# Substitutions in a minibinder against Bacteroides KdgF

The surface covered on the target, the Bacteroides pectin degradation protein KdgF, combines N-terminal strands, several loops and a helical stretch near the C-terminus. It mixes aromatic and aliphatic side chains with polar and charged ones. The binder is a helical protein of 73 residues.

Target sequence: MCIFELYNYKRNNQNIEFMKTCSEKFIFESNKEWEPAGEGVTRQIMGYDGQVMLVKVKFTQGAQGYAHAHYHTQTTYVASGKFEFTVDGETRVVEAGDGIYIAPDVEHGCKCLEAGVLIDCFSPMRADFIGK

Starting binder sequence: MTFWESLSRREQGNALHFLVAIAMGGEEGRELLRNYIAFLLEEDGVPASEMEEYLNEHQRKVFRAALAEVLAN

Folding the sequences together gives this model.
Amino acid sequence: MCIFELYNYKRNNQNIEFMKTCSEKFIFESNKEWEPAGEGVTRQIMGYDGQVMLVKVKFTQGAQGYAHAHYHTQTTYVASGKFEFTVDGETRVVEAGDGIYIAPDVEHGCKCLEAGVLIDCFSPMRADFIGK
Amino acid sequence: MTFWESLSRREQGNALHFLVAIAMGGEEGRELLRNYIAFLLEEDGVPASEMEEYLNEHQRKVFRAALAEVLAN
Repeated sequence: MCIFELYNYKRNNQNIEFMKTCSEKFIFESNKEWEPAGEGVTRQIMGYDGQVMLVKVKFTQGAQGYAHAHYHTQTTYVASGKFEFTVDGETRVVEAGDGIYIAPDVEHGCKCLEAGVLIDCFSPMRADFIGK
Repeated sequence: MTFWESLSRREQGNALHFLVAIAMGGEEGRELLRNYIAFLLEEDGVPASEMEEYLNEHQRKVFRAALAEVLAN
């Protein structure tokens, strides 16, 4: 059950609010829209709770995941396509079947060489992706 | 039995992980985290050190900022 009652406690008492703290158990691709995630990039959230989030990210050829860092530990699996991935200043070409490990606060980015899909796993969840 | 004691260890950790994560996303989330910390401290008697046991170094920075605001009240 992923519906969690959070009492919006304040020292003056507040109404009970319901907050969803995790996704559904089954996430079916055909029932979800792809959300914009930059030029030539879309994503689908494929499950989460406070500890973890799985995200599917689709790139068109030439699209970029611009360099950035975040405190979330990330692993990425290349489901399809080919990407030039840079992690901590080291650049490698990865393709379907390959994985990438990105430690917290490590700068990383990618360029899509052949259109494809990355599967990103974050710990903790990317709360900034919820409600965008 | 307090609200906190009614939760399993997994549930305790998940709630804190979730609230810290949404606090990183903006002021609305920070307010929710502050309210939850205040409730656990004041109503359930849960020491902050016990809450921090569930958190890594980065999560603790967010948590401690919220805690400081709660304690300054």

All structures and binding effects described here are computed, and none is measured. Each round modifies the incumbent, the best design so far, and is compared with it.

## Round 1: phenylalanine in place of Ala21, tyrosine in place of Phe39

The starting design has no reliable placement on the target, so binder Ala21 (helix 1) and Phe39 (helix 2) have no assignable partners. The variant ranks lower. It also lacks a dependable pose, leaving the loss unexplained.

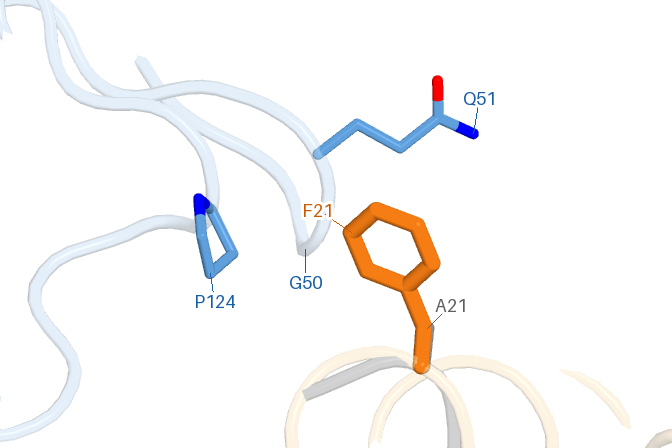
Phenylalanine (orange) in place of Ala21 (gray) is shown with target Gly50, Gln51 and Pro124 (blue), the old binder overlaid on the new pose. Dashes in these pictures mark polar contacts in a single prediction; the text goes by what most predictions agree on, which may be fewer bonds.

## Round 2: phenylalanine in place of Tyr36, glutamine in place of His58

Binder Tyr36 (helix 2) and His58 (helix 4) likewise have no defined contacts. Predicted affinity rises, and both substitutions are carried forward. The binder now settles on the target, with Phe36 against target Leu6 and Gln58 grazing target Tyr71. A ring without a hydroxyl may suit the nonpolar leucine better, but neither substitution is tested alone.

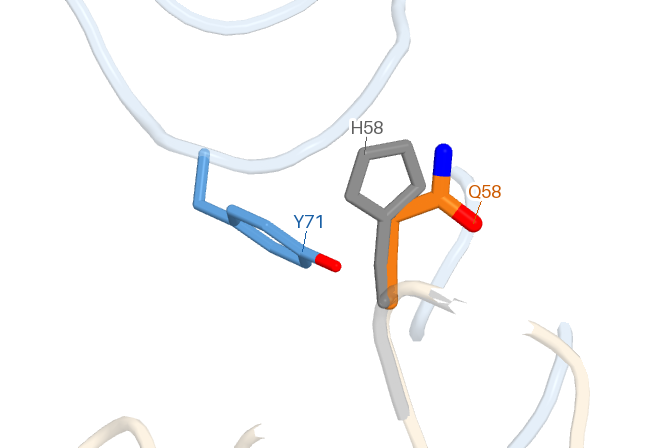
Glutamine in place of His58 is shown with target Tyr71, the old binder overlaid on the new pose.

## Round 3: lysine in place of Leu19

Binder Leu19, in helix 1, makes no consistent contact with the target. Predicted affinity is far lower with lysine, and the pose becomes uncertain. A charge may be poorly tolerated here, although no lost contact accounts for the result.

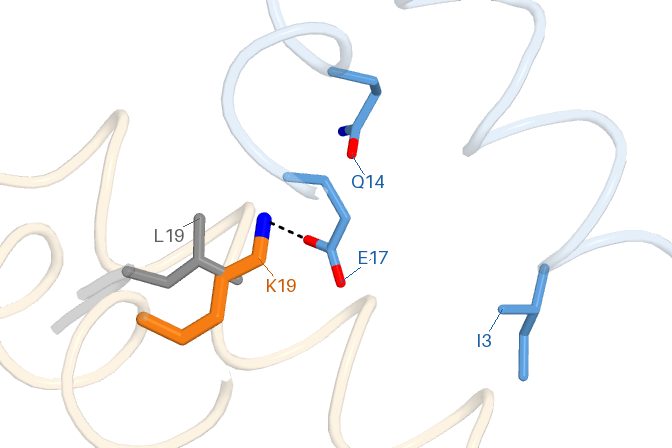
Lysine in place of Leu19 appears with target Ile3, Gln14 and Glu17.

## Round 4: lysine in place of Glu11

Binder Glu11, also in helix 1, has no regular target partner. The charge reversal ranks far lower. The variant cannot be placed reliably, and the contacts offer no explanation.

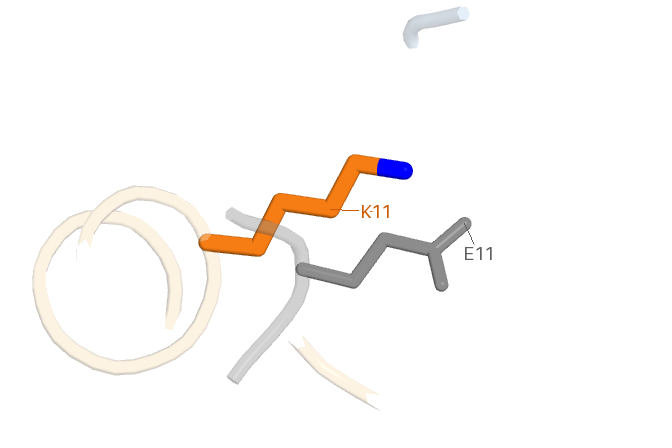
Lysine in place of Glu11 is shown, with no target residue near enough to draw.

## Round 5: isoleucine in place of Phe3

Phe3 lies in a binder loop without a persistent target contact. Predicted affinity falls with the smaller, branched isoleucine. No clear pose emerges, and the cause remains open.

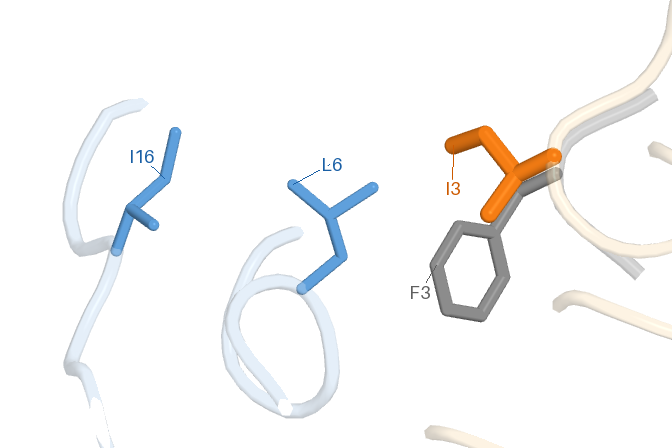
Isoleucine in place of Phe3 appears with target Leu6 and Ile16.

## Round 6: methionine in place of both Phe39 and Gln58

Binder Phe39 rests against target Tyr9, while binder Gln58 brushes target Tyr71. The pair ranks far lower and loses its defined pose. Removing the contact between aromatic rings may contribute, but the two effects cannot be separated.

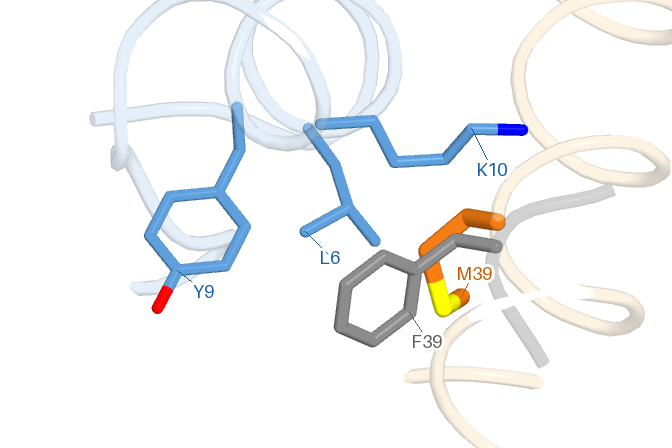
Methionine in place of Phe39 is overlaid on the earlier pose, with target Leu6, Tyr9 and Lys10.

## Round 7: methionine in place of Asn35

Binder Asn35, in helix 2, only just reaches target Tyr7. Predicted affinity is lower with methionine. The pose is unresolved, so a preference for a short polar side chain is only a tentative reading.

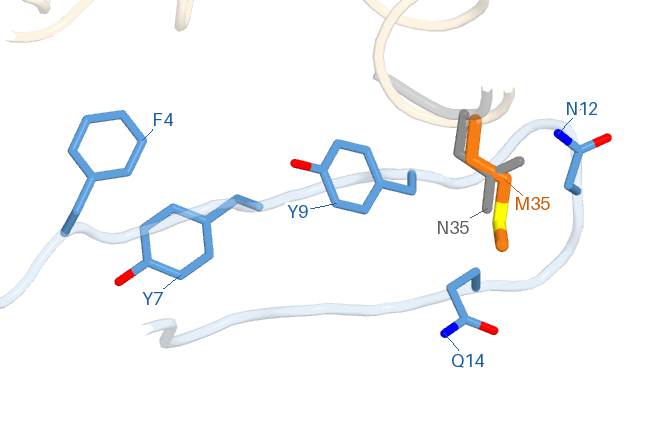
Methionine in place of Asn35 appears with target residues including Phe4, Tyr7 and Tyr9.

## Round 8: glutamine in place of Asn14

Binder Asn14, in helix 1, hydrogen-bonds to target Thr21. Predicted affinity rises sharply, and the variant becomes the incumbent.

Glutamine carries the same amide one methylene farther out and makes only glancing contact with target Ile3, Thr21 and Cys22. The pose shifts, and binder Ile22 loses its packing against target Ala127. The gain may come from the binder's new seating as a whole, since these local changes do not explain it.

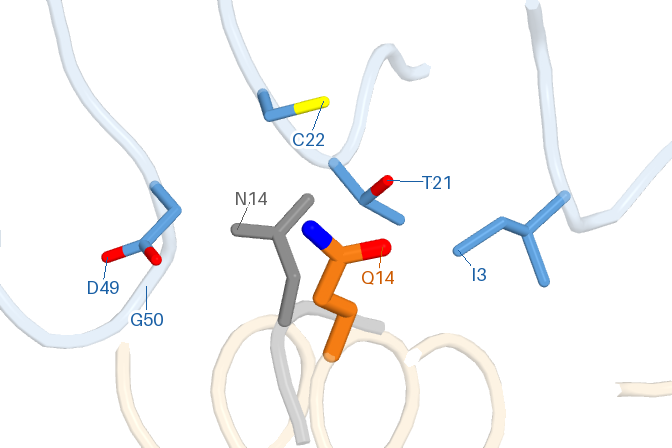
Glutamine in place of Asn14 appears with target residues including Ile3, Thr21 and Cys22.

## Round 9: asparagine in place of Leu19, histidine in place of Ala21

Binder Leu19 now lies against target Phe4, and binder Ala21 against target Gly50 and Met125. Predicted affinity falls steeply, and no trustworthy pose remains. Polarity at a hydrophobic contact, bulk in a tight space, or both could be responsible.

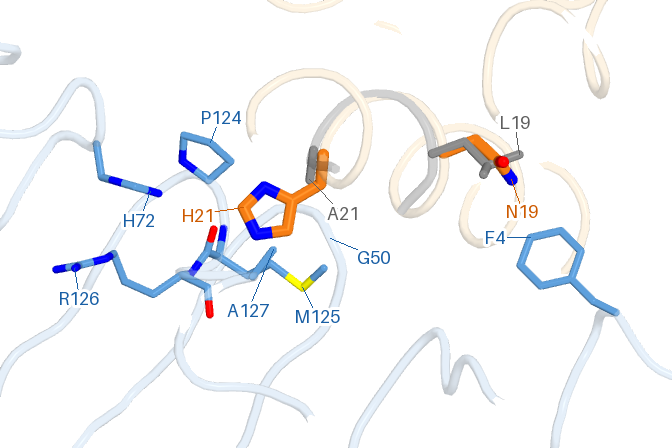
Asparagine in place of Leu19 and histidine in place of Ala21 are overlaid on the earlier pose, with target residues including Phe4, Gly50 and Met125.

## Round 10: leucine in place of Ile22

Binder Ile22, in helix 1, lightly touches target Met19, Met125 and Ala127. Predicted affinity is essentially unchanged, and the incumbent stays. Leucine packs against target Met19, suggesting that either hydrophobic isomer fits.

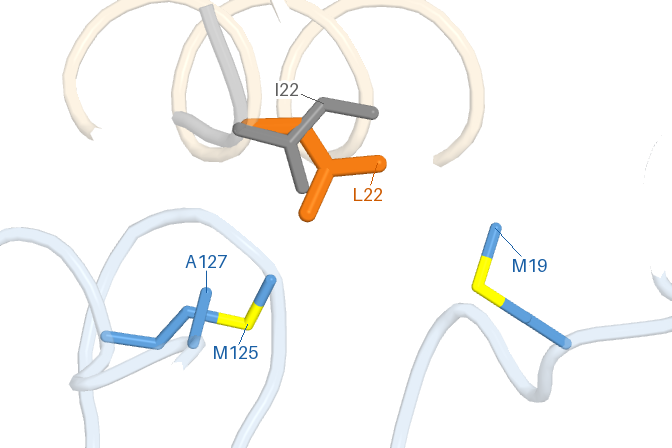
Leucine in place of Ile22 appears with target Met19, Met125 and Ala127.

## Round 11: phenylalanine in place of Gln59

From helix 4, binder Gln59 hydrogen-bonds to target Gln51. The variant ranks far lower and has no settled placement. Phenylalanine cannot replace that bond and puts a nonpolar ring beside an amide, which plausibly explains the loss.

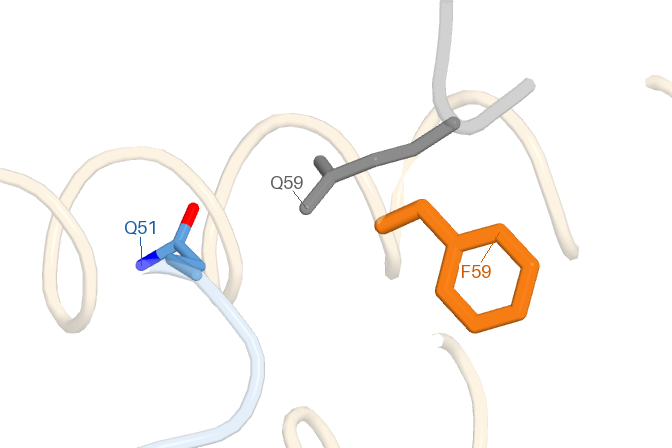
Phenylalanine in place of Gln59 is overlaid on the earlier pose, with target Gln51.

## Round 12: arginine in place of His17, serine in place of Phe18

In helix 1, binder His17 sits against target Gly50 and Gln51, hydrogen-bonding to the latter. Binder Phe18 covers target Phe4, Met19, Thr21 and Met125. Predicted affinity is far lower, and the pose is no longer defined. Serine is probably too small for that largely nonpolar patch, and arginine may fit the loop poorly, but their shares are unknown.

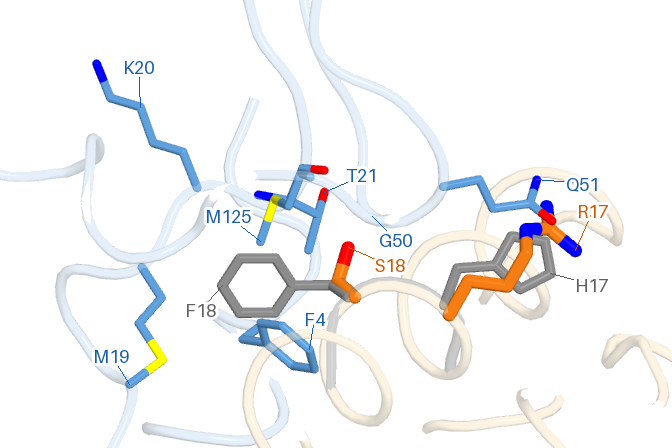
Arginine in place of His17 and serine in place of Phe18 are overlaid on the earlier pose, with target residues including Met19, Gln51 and Met125.

## Round 13: tyrosine in place of Phe18

Binder Phe18, which contacts target Phe4, Met19, Thr21 and Met125, changes alone here. The variant ranks far lower. Tyrosine instead lies against target Gln51 and hydrogen-bonds to it, while binder Ala21 loses target Met125. The hydroxyl appears ill suited to the original patch, and the new bond does not compensate.

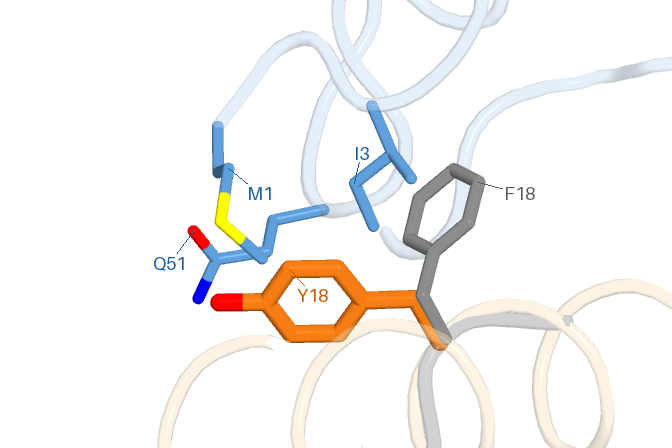
Tyrosine in place of Phe18 is shown with target Met1, Ile3 and Gln51, the old binder overlaid on the new pose.

## Round 14: asparagine in place of Gly25

Binder Gly25, in helix 1, makes a backbone hydrogen bond to target Tyr71. Predicted affinity is higher with asparagine, which is carried forward.

The new side chain rests on target Ala127 and Asp128. Elsewhere, binder Phe3, Phe18 and Asn35 gain packing against target Glu5, Lys132 and Tyr9, respectively. A neutral amide may fill space beside the acidic aspartate without repulsion and help seat the wider interface.

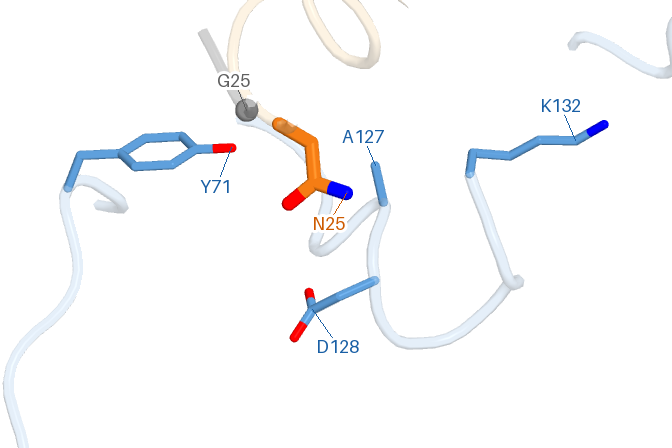
Asparagine in place of Gly25 appears with target Tyr71, Ala127, Asp128 and Lys132.

## Round 15: leucine in place of Phe18, tyrosine in place of Leu19

Binder Phe18 now touches target Met19, Thr21, Met125 and Lys132, and binder Leu19 meets target Leu6. Predicted affinity falls sharply.

Leucine retains only target Met19 and Thr21, while tyrosine contacts target Phe4 and Leu6. Binder Phe3, Ile22 and Phe36 lose target Glu5, Lys132 and Leu6, respectively. Leucine may underfill its patch and tyrosine may crowd its neighbours, though neither is isolated.

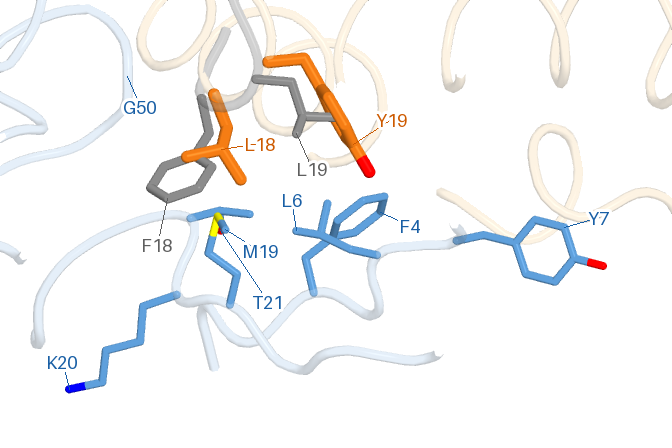
Leucine in place of Phe18 and tyrosine in place of Leu19 appear with target residues including Phe4, Leu6, Met19 and Thr21.

## Round 16: asparagine in place of His17

Binder His17 still adjoins target Gly50 and Gln51, with a hydrogen bond to the glutamine. The variant ranks lower. Asparagine keeps the packing but not the bond, perhaps because its reach is shorter. Binder Phe3 also parts from target Glu5, and binder Val70 loses its backbone hydrogen bond to target Arg11.

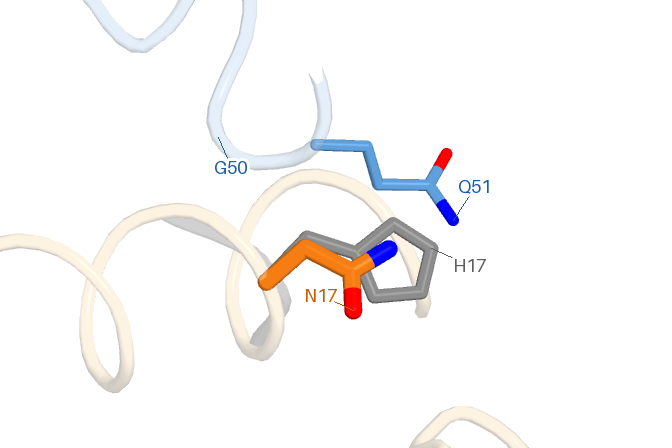
Asparagine in place of His17 appears with target Gly50 and Gln51.

## Round 17: serine in place of Ala21, alanine in place of Glu31

Binder Ala21 nestles against target Gly50 and Met125, while binder Glu31, in helix 2, forms a salt bridge with target Lys10. Predicted affinity is far lower.

Serine preserves the packing, but Ala31 has no lasting contact. Target Arg11 also loses its salt bridge with binder Glu42 and its bond to binder Val70. Lost charge pairing is a likely contributor, although a cost from serine's hydroxyl cannot be excluded.

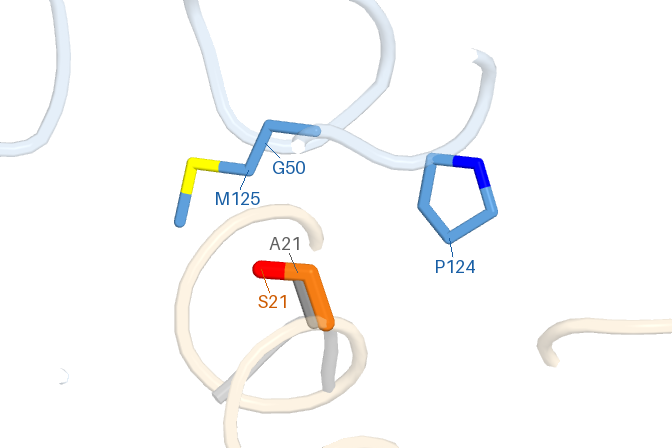
Serine in place of Ala21 appears with target Gly50, Pro124 and Met125.

## Round 18: leucine in place of Asn35

Binder Asn35 now hydrogen-bonds to target Asn8 and lies along it and target Tyr9. Predicted affinity falls. Leucine merely skims target Lys10, and the missing amide probably matters. Binder Phe18 gains target Lys20, but it and binder Ile22 lose target Lys132, and binder Phe3 loses target Glu5.

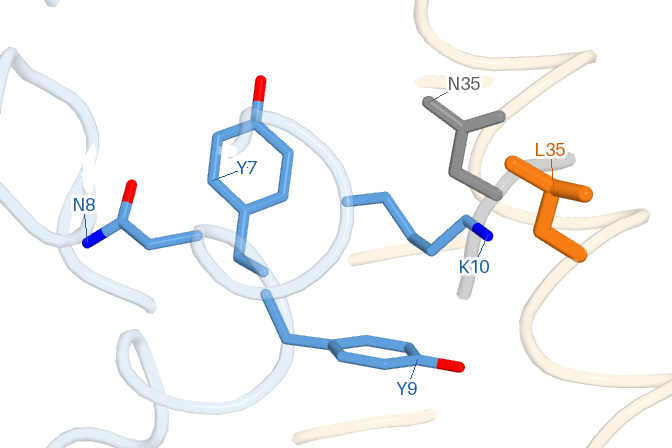
Leucine in place of Asn35 appears with target Tyr7, Asn8, Tyr9 and Lys10.

## Round 19: glutamate in place of Asn25

Binder Asn25 sits on target Ala127 and Asp128. The variant ranks lower. Glutamate hydrogen-bonds to target Tyr71 and His72 and packs against target Tyr71 and Ala127, but brings a negative charge near target Asp128. Binder Phe18 and Ile22 lose target Lys132, and the salt bridge to target Lys10 breaks. Repulsion and these losses may outweigh the new bonds.

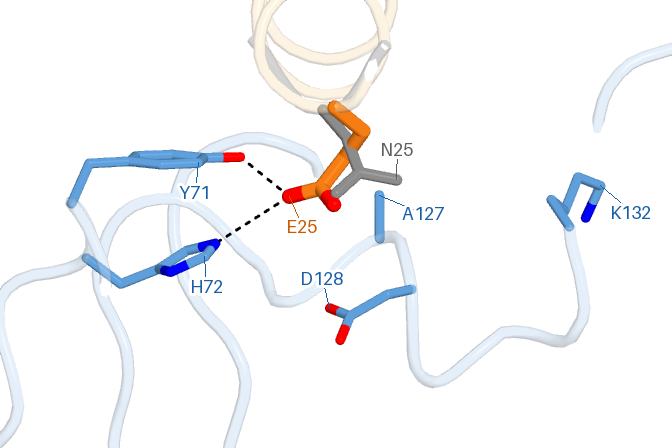
Glutamate in place of Asn25 appears with target residues including Tyr71, His72 and Asp128.

## The design with Gln14, Asn25, Phe36 and Gln58

The best design is the incumbent from round 14, which combines these four substitutions. It ranks far higher than the start, and its interface is predicted with confidence.

Final binder sequence: MTFWESLSRREQGQALHFLVAIAMNGEEGRELLRNFIAFLLEEDGVPASEMEEYLNEQQRKVFRAALAEVLAN

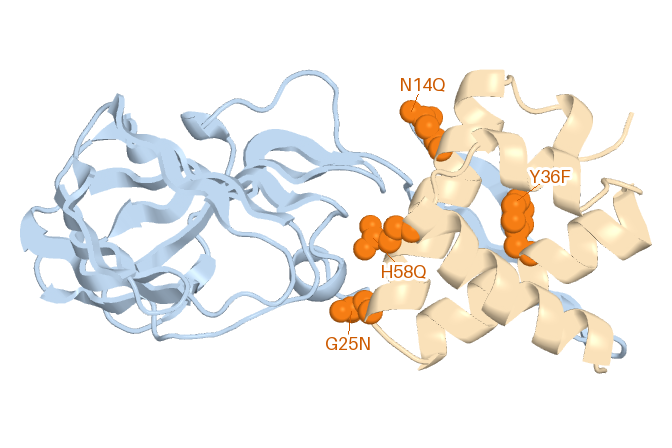
The final complex shows the target in pale blue and the binder in pale orange, with side chains that differ from the start as orange spheres.

## What the predictions favor against KdgF

Binder helix 1 carries much of the modelled interface. The predictions favor phenylalanine at 18 over target Met19 and Met125, histidine at 17 bonding to target Gln51, and a neutral amide at 25 beside target Asp128. Position 19 appears to need a nonpolar residue, and 22 accepts isoleucine or leucine. Alanine seems preferred at 21, though it never changes alone. Glutamine at 14 brings a large predicted gain, possibly by altering the pose.

In helix 2, binder Glu31 and Glu42 pair with target Lys10 and Arg11, binder Asn35 bonds to target Asn8, and binder Phe36 and Phe39 cover target Leu6 and Tyr7. In helix 4, binder Gln59 supplies another polar partner for target Gln51.

The predictions disfavor a hydroxyl on the ring at binder position 18, lysine at 11 or 19, isoleucine at 3, negative charge at 25, and hydrophobic replacements for the amides at 35 and 59. They favor preserving the existing packing and salt bridges over adding hydrogen bonds at their expense.